The starting design is a helical minibinder of 79 residues, modelled with its first and fourth helices lying against a largely hydrophobic patch on its target, the methylated-DNA--protein-cysteine methyltransferase from Desulfurococcaceae. All structures and binding outcomes described here come from computation, not from measurement.

Target sequence: MLVLEPNKGFLRKADKKELYEAIYILTMLIPIGKVTTYKSIAKVLGVHPRLVGIALKKNKKPIIIPCHRVISSDGSIRGYSVGGKNVKKKLLEIEGVRIIGEKVDPKYIIDISEQLIS

Starting binder sequence: SKEEKREGAQNAIEAFRPYAVSITASSLAVRYFNEVAKDLENGDPDAALKRAEEFKDITDDRDFADKLVLLAALGKLLQ

A model of the two together, with the target as the first chain:
């Protein structure tokens, strides 16, 4: 991910703190009752999906930064740093997200780029 | 572990606190958050969830109310 130096007018690579902040900002755009994927966030930022997973695992603001709304592209729930994947599943169910077995119903999965337009 | 669960629950409460005291939150919303947080810290997540649901029924601030219910529910799930 590239950033513009605000006082110098040139582009440089984002540092790790800036990458994490961008991931958290995109995560905060996911509406209640919807989910997105690590891959969807990674595509917007031009980063690897593994970096998204690492950043969300380090989230110190659960609920406010709704990392429980980020799942794998195949619809599976991998894990959750606050109480494990069963807690994540229950939070999503409270939000009205349908989960069949261990997979989120695809109708609840959004492309996060759509939130940047609205 | 139980220690990680307690840390996670407390982290969620403390992250919510600046959001609850923002200039866009009503005094009623702040009061409900304070009671939910108190109930969770006292180990009574059922009371916390009941209070969060009560606020949801009486407020027009749907976003705040939904987040408060999720906070209380998380506290219950981490018990």

On helix 1 of the binder, Ala15 rests against target Lys61, while Phe16 and Tyr19 meet Ile64 in the same target loop. On helix 4, Asp66 lies against target Ile32, Leu70 against target Ile63 and Glu95, and Leu74 among target Ile63, Val82 and Leu91. Near the binder's C terminus, Leu77 covers target Val87, Lys90 and Leu91, and Leu78 touches target Val82. Each variant is compared with the incumbent, the best design up to that point, and all substitutions are in the binder.

The substitution p.Leu74Ile, in helix 4, is predicted to impair binding. Leucine sits among target Ile63, Val82 and Leu91, whereas the isoleucine variant cannot be placed reliably on the target. The two residues match in size and are similarly hydrophobic, so the likely difficulty is shape: isoleucine branches at the β carbon, close to the backbone.

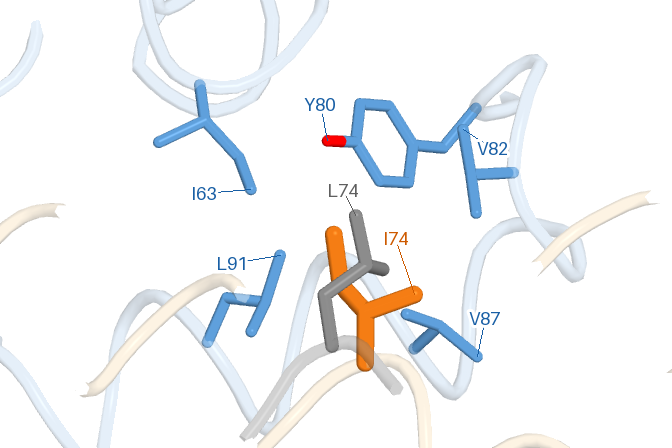
The p.Leu74Ile site, with the old side chain in gray, the new one in orange, and target residues including Ile63, Val82 and Leu91 in blue. These views use one predicted model apiece and draw its polar contacts as dashes; a bond that most other predictions lack is treated as absent in the text.

With p.Phe16Tyr, in helix 1, predicted affinity decreases sharply. The phenylalanine ring lies against target Ile64, and once it carries a hydroxyl no dependable bound arrangement emerges. That polar group may be crowded, or shielded from water without a hydrogen-bonding partner.

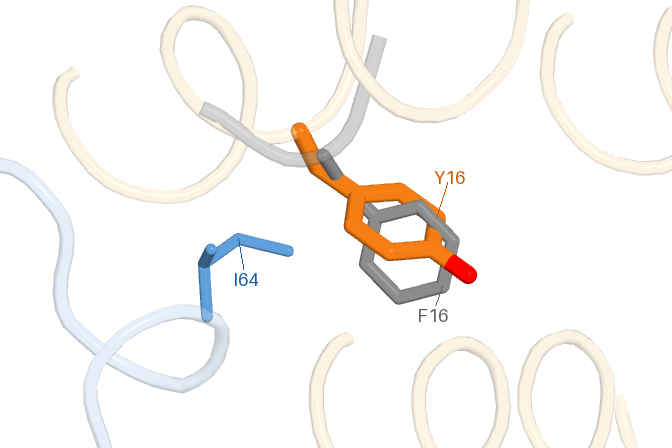
The p.Phe16Tyr substitution beside target Ile64.

At the end of helix 4, p.Leu78Pro is predicted to be strongly deleterious. Leucine makes a nonpolar contact with target Val82, while the position of the proline variant on the target is uncertain. Proline has a shorter reach and lacks a backbone amide hydrogen, so it could both give up that contact and distort the helical turn.

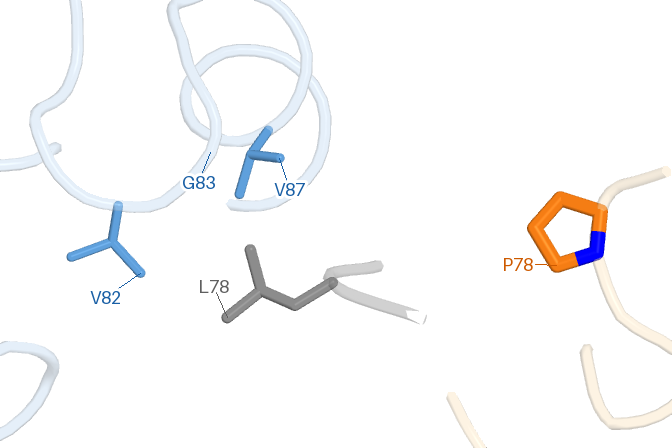
The p.Leu78Pro variant overlaid on the incumbent's pose, near target Val82, Gly83 and Val87.

For p.Glu53Lys, in helix 3, the predicted effect is large and positive, and the variant becomes the incumbent. Neither glutamate nor lysine keeps a consistent contact with the target, so the contacts do not explain the result. Reversing the charge might alter the electrostatics within the binder's own fold, but this is conjecture.

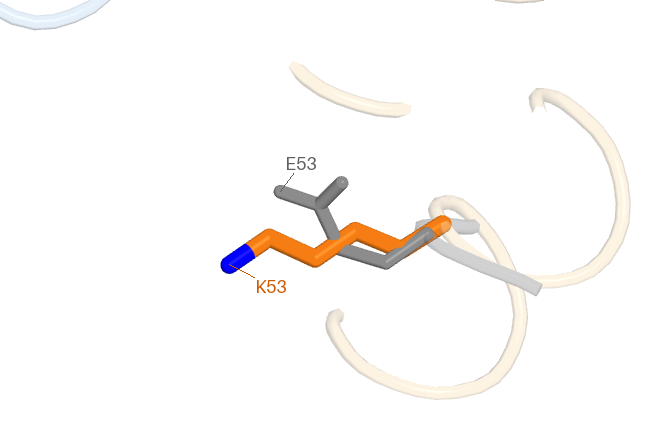
The p.Glu53Lys substitution, with no target residue near enough to be shown.

On this Lys53 background, p.Leu78Trp is predicted to impair binding severely. The leucine that meets target Val82 gives way to a broad, rigid indole, and the complex is no longer well defined. Taken with the proline result, this suggests that the position needs a side chain of suitable size and shape as well as a nonpolar one.

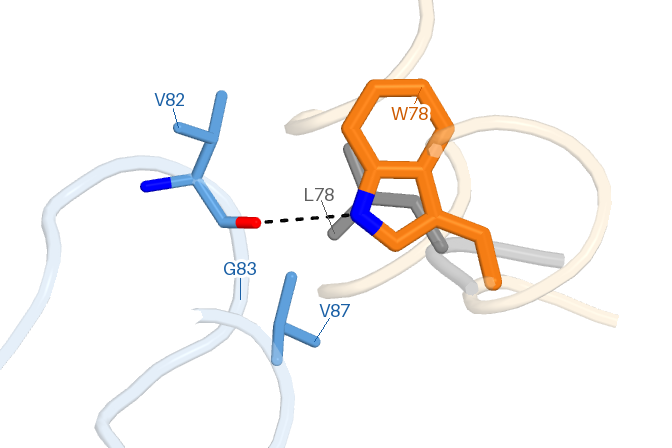
The p.Leu78Trp substitution with target Val82, Gly83 and Val87.

Also in helix 4, p.Leu71Lys is predicted to be very harmful. Leu71 only grazes target Ile63, yet the lysine variant has no convincing placement. So light a contact hardly accounts for the effect; the leucine may instead support the binder's own packing, where a charge would be costly to bury.

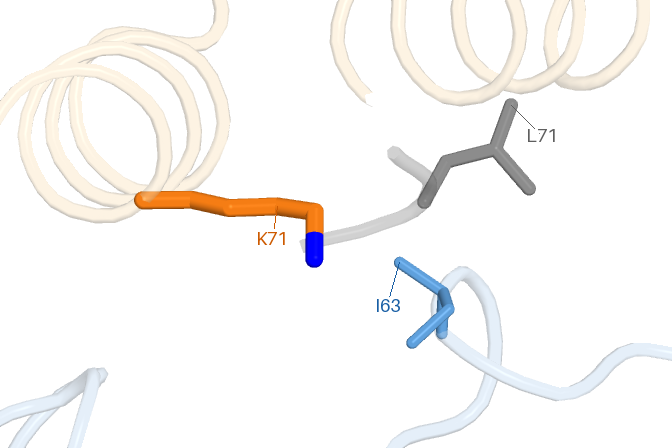
The p.Leu71Lys variant superimposed on the incumbent's pose, next to target Ile63.

Predicted affinity decreases greatly with p.Leu74Val. The incumbent's leucine spans target Ile63, Val82 and Leu91, but no trustworthy contacts can be assigned to valine. Like isoleucine, valine is β-branched and less suited to a helix, and it is also shorter, so it probably leaves this hydrophobic site underfilled.

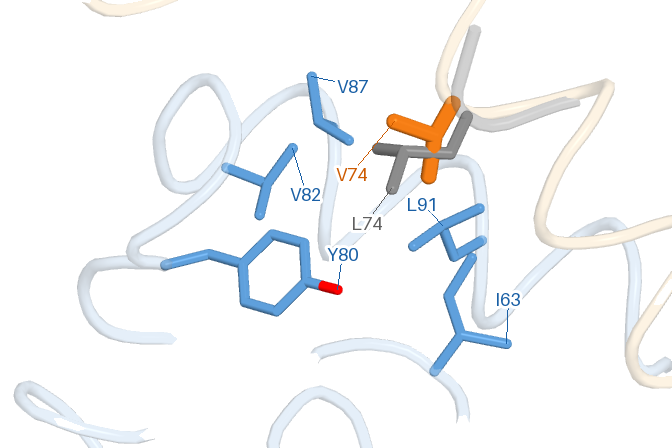
The p.Leu74Val substitution among target Ile63, Tyr80, Val82, Val87 and Leu91.

One helical turn away, p.Leu70Phe has a strongly negative predicted effect. Leu70 fits against target Ile63 and Glu95, and with phenylalanine the binder finds no clear way to sit. Because the side chain stays nonpolar, a plausible reading is that a flat, bulky ring does not fit the space that leucine occupies.

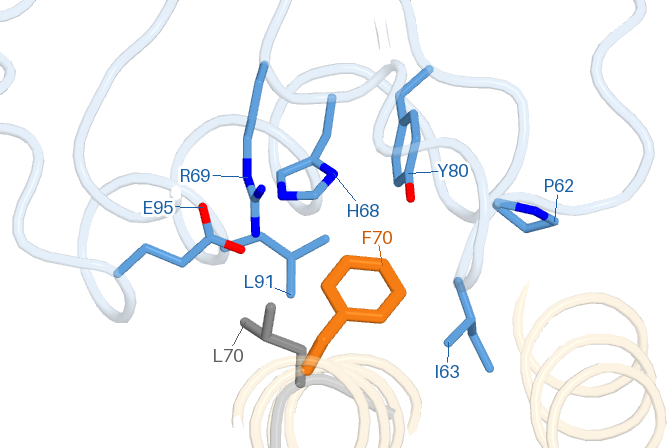
The p.Leu70Phe site, with target residues including Ile63, Arg69, Leu91 and Glu95.

The substitution p.Leu74Phe is predicted to be roughly neutral, and it is not carried forward. The ring keeps leucine's contacts with target Ile63, Val82 and Leu91 and extends to target Pro62, Tyr80 and Val87. Elsewhere, binder Asn11 and Ala12 gain contact with target Pro62, and binder Ala15 with target Ile64, while binder Lys67 loses Ile64. The site appears to accept extra bulk more readily than β-branching, although the wider contact brings no clear predicted advantage.

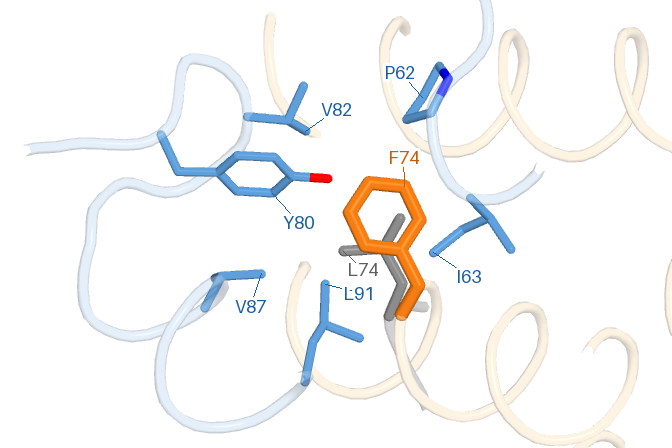
The p.Leu74Phe substitution surrounded by target Pro62, Ile63, Tyr80, Val82, Val87 and Leu91.

Earlier in helix 4, p.Lys67Phe is predicted to be highly deleterious. In the incumbent, Lys67 lies along target Ile63 and Ile64; the variant yields no reliable model of the complex. Lysine can offer its methylene groups to a nonpolar surface while keeping its charged tip in water, a combination that phenylalanine presumably cannot replace.

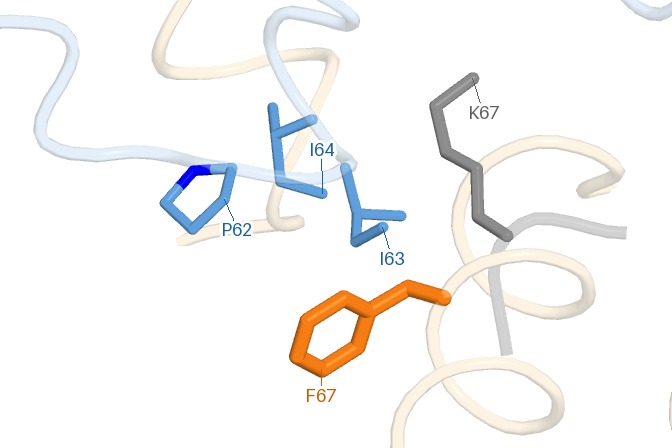
The p.Lys67Phe variant laid onto the incumbent's pose, with target Pro62, Ile63 and Ile64.

At the adjacent position, p.Asp66Asn is predicted to be harmless but of no clear benefit, so the incumbent stands. Asparagine rests against target Ile32 just as aspartate does. The two are nearly the same shape, which suggests that the negative charge matters little to this contact.

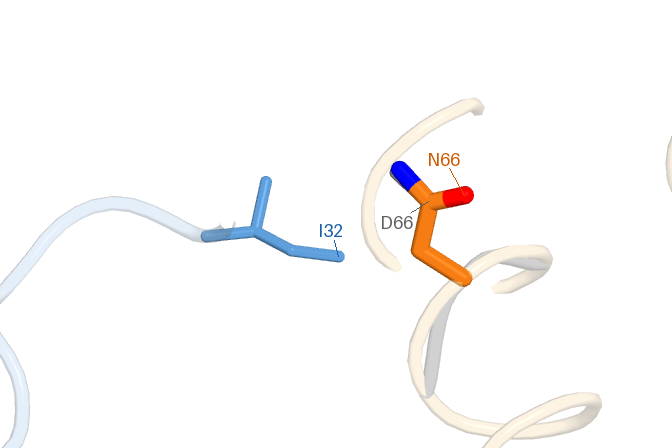
The p.Asp66Asn substitution next to target Ile32.

For p.Lys67His, the predicted effect is strongly negative. Lysine's contacts with target Ile63 and Ile64 give way to an uncertain binding arrangement. Histidine is polar, but it is shorter, less flexible and mostly uncharged at neutral pH. As both rings fare badly, length, flexibility or charge may matter here, and these variants do not separate them.

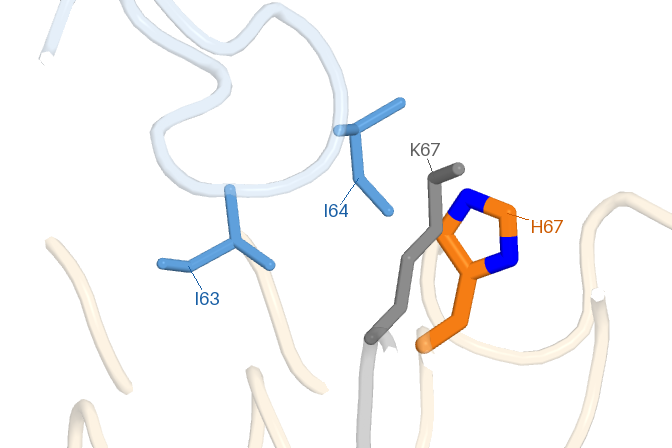
The p.Lys67His variant overlaid on the incumbent's pose, beside target Ile63 and Ile64.

The substitution p.Leu70Glu is predicted to impair binding greatly. Glutamate retains leucine's contacts with target Ile63 and Glu95 and adds a salt bridge to target Arg69. However, it also brings its negative charge close to that of Glu95, and binder Lys67 loses contact with target Ile64. Repulsion and the cost of stripping water from a carboxylate probably outweigh the new ion pair.

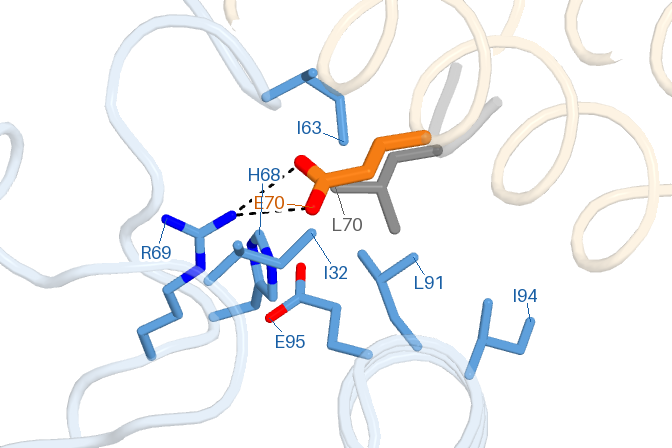
The p.Leu70Glu site, with target residues including Ile63, Arg69 and Glu95.

With p.Leu71Phe, predicted affinity decreases steeply. The original leucine makes only glancing contact with target Ile63, and the variant cannot be positioned with any certainty. Since neither a charged chain nor a larger hydrophobic ring is tolerated, leucine's particular fit may help hold helix 4 in place.

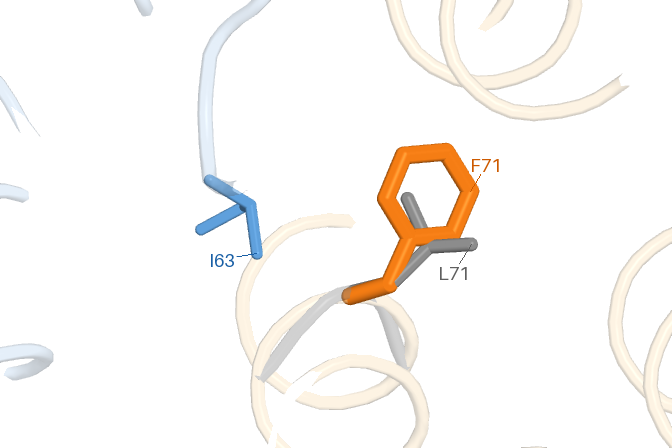
The p.Leu71Phe substitution near target Ile63.

In helix 1, p.Ala9Leu is predicted to be beneficial, and it joins Lys53 in the incumbent. Alanine has no persistent target contact, and leucine just brushes target Val82. Binder Ala12 now meets target Pro62 and binder Ala15 reaches target Ile64, while binder Lys67 loses Ile64. The gain may owe more to a small change in how helix 1 sits than to leucine's own contact.

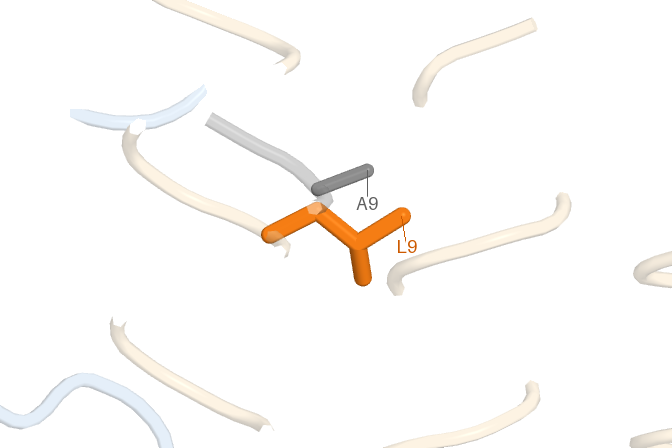
The p.Ala9Leu substitution, with no target residue close enough to be drawn.

In a binder loop, p.Thr24Gly is predicted to improve binding, and it is carried forward with Leu9 and Lys53. Neither threonine nor glycine engages the target steadily, but binder Phe16 gains contact with target Ile63 and binder Lys67 regains target Ile64. Glycine allows backbone angles that threonine disfavors, which may let the helices settle more comfortably against the target.

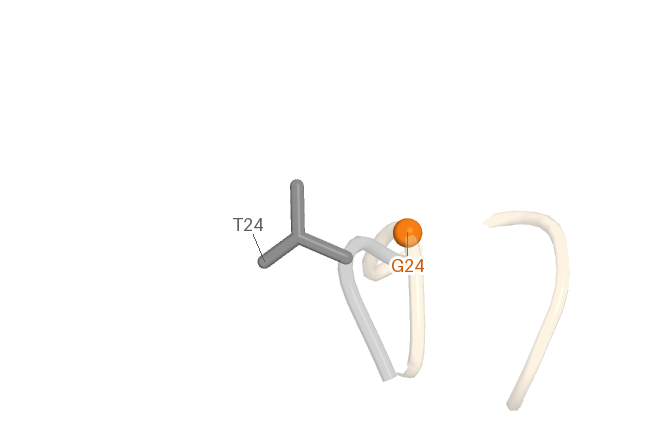
The p.Thr24Gly substitution, which has no target residue within drawing range.

The predicted effect of p.Phe16Ala, in helix 1, is negative, and the incumbent is retained. Phenylalanine touches both Ile63 and Ile64 of the target, whereas alanine keeps only Ile64. Removing the ring likely uncovers hydrophobic surface, and together with the tyrosine result this points to a preference for a large, wholly nonpolar side chain.

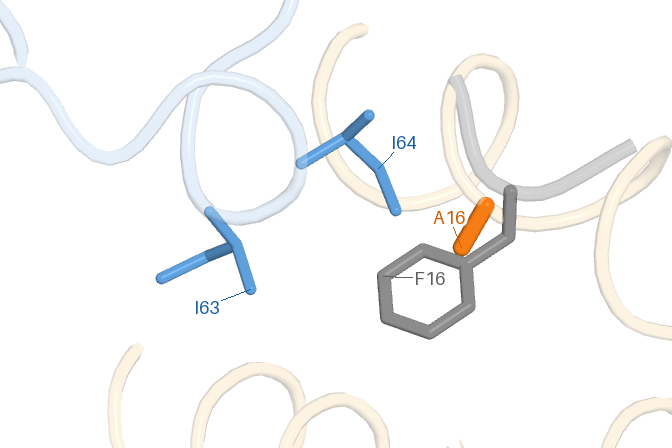
The p.Phe16Ala substitution with target Ile63 and Ile64.

The best design of the series therefore combines p.Ala9Leu, p.Thr24Gly and p.Glu53Lys. It ranks far above the starting design in predicted binding, and its interface is modelled with confidence.

Final binder sequence: SKEEKREGLQNAIEAFRPYAVSIGASSLAVRYFNEVAKDLENGDPDAALKRAKEFKDITDDRDFADKLVLLAALGKLLQ

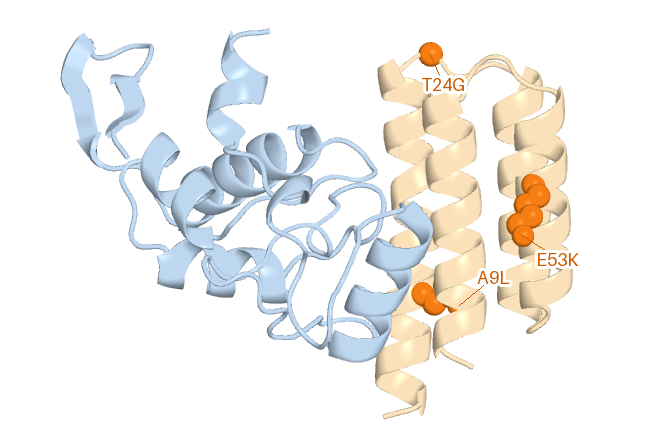
The whole final complex, with the target in pale blue, the binder in pale orange and the side chains that differ from the start as orange spheres.

Against this target, the predictions favor a binder that lays well-fitted nonpolar side chains over target Pro62, Ile63 and Ile64 and the neighbouring Val82, Val87 and Leu91. Helix 4 of the binder does so through Leu70, Leu74, Leu77 and Leu78, apparently supported by Leu71 and a long, flexible Lys67. Helix 1 contributes the ring of Phe16, flanked by Ala12, Ala15 and Tyr19, the last of which also meets target Met28. These flanking residues and Leu77 are not varied, so their roles rest on contacts alone. Outside the main contact surface, the predictions prefer binder Leu9, Gly24 and Lys53, whose effects are probably indirect.

There is some latitude at binder position 74, which accepts phenylalanine, and at 66, which accepts asparagine. The predictions argue against β-branched residues at 74, phenylalanine or glutamate at 70, lysine or phenylalanine at 71, aromatic rings at 67, proline or tryptophan at 78, and either adding a hydroxyl to or removing the ring at 16. Throughout this interface, they favor a match in shape and polarity over added bulk or an extra salt bridge.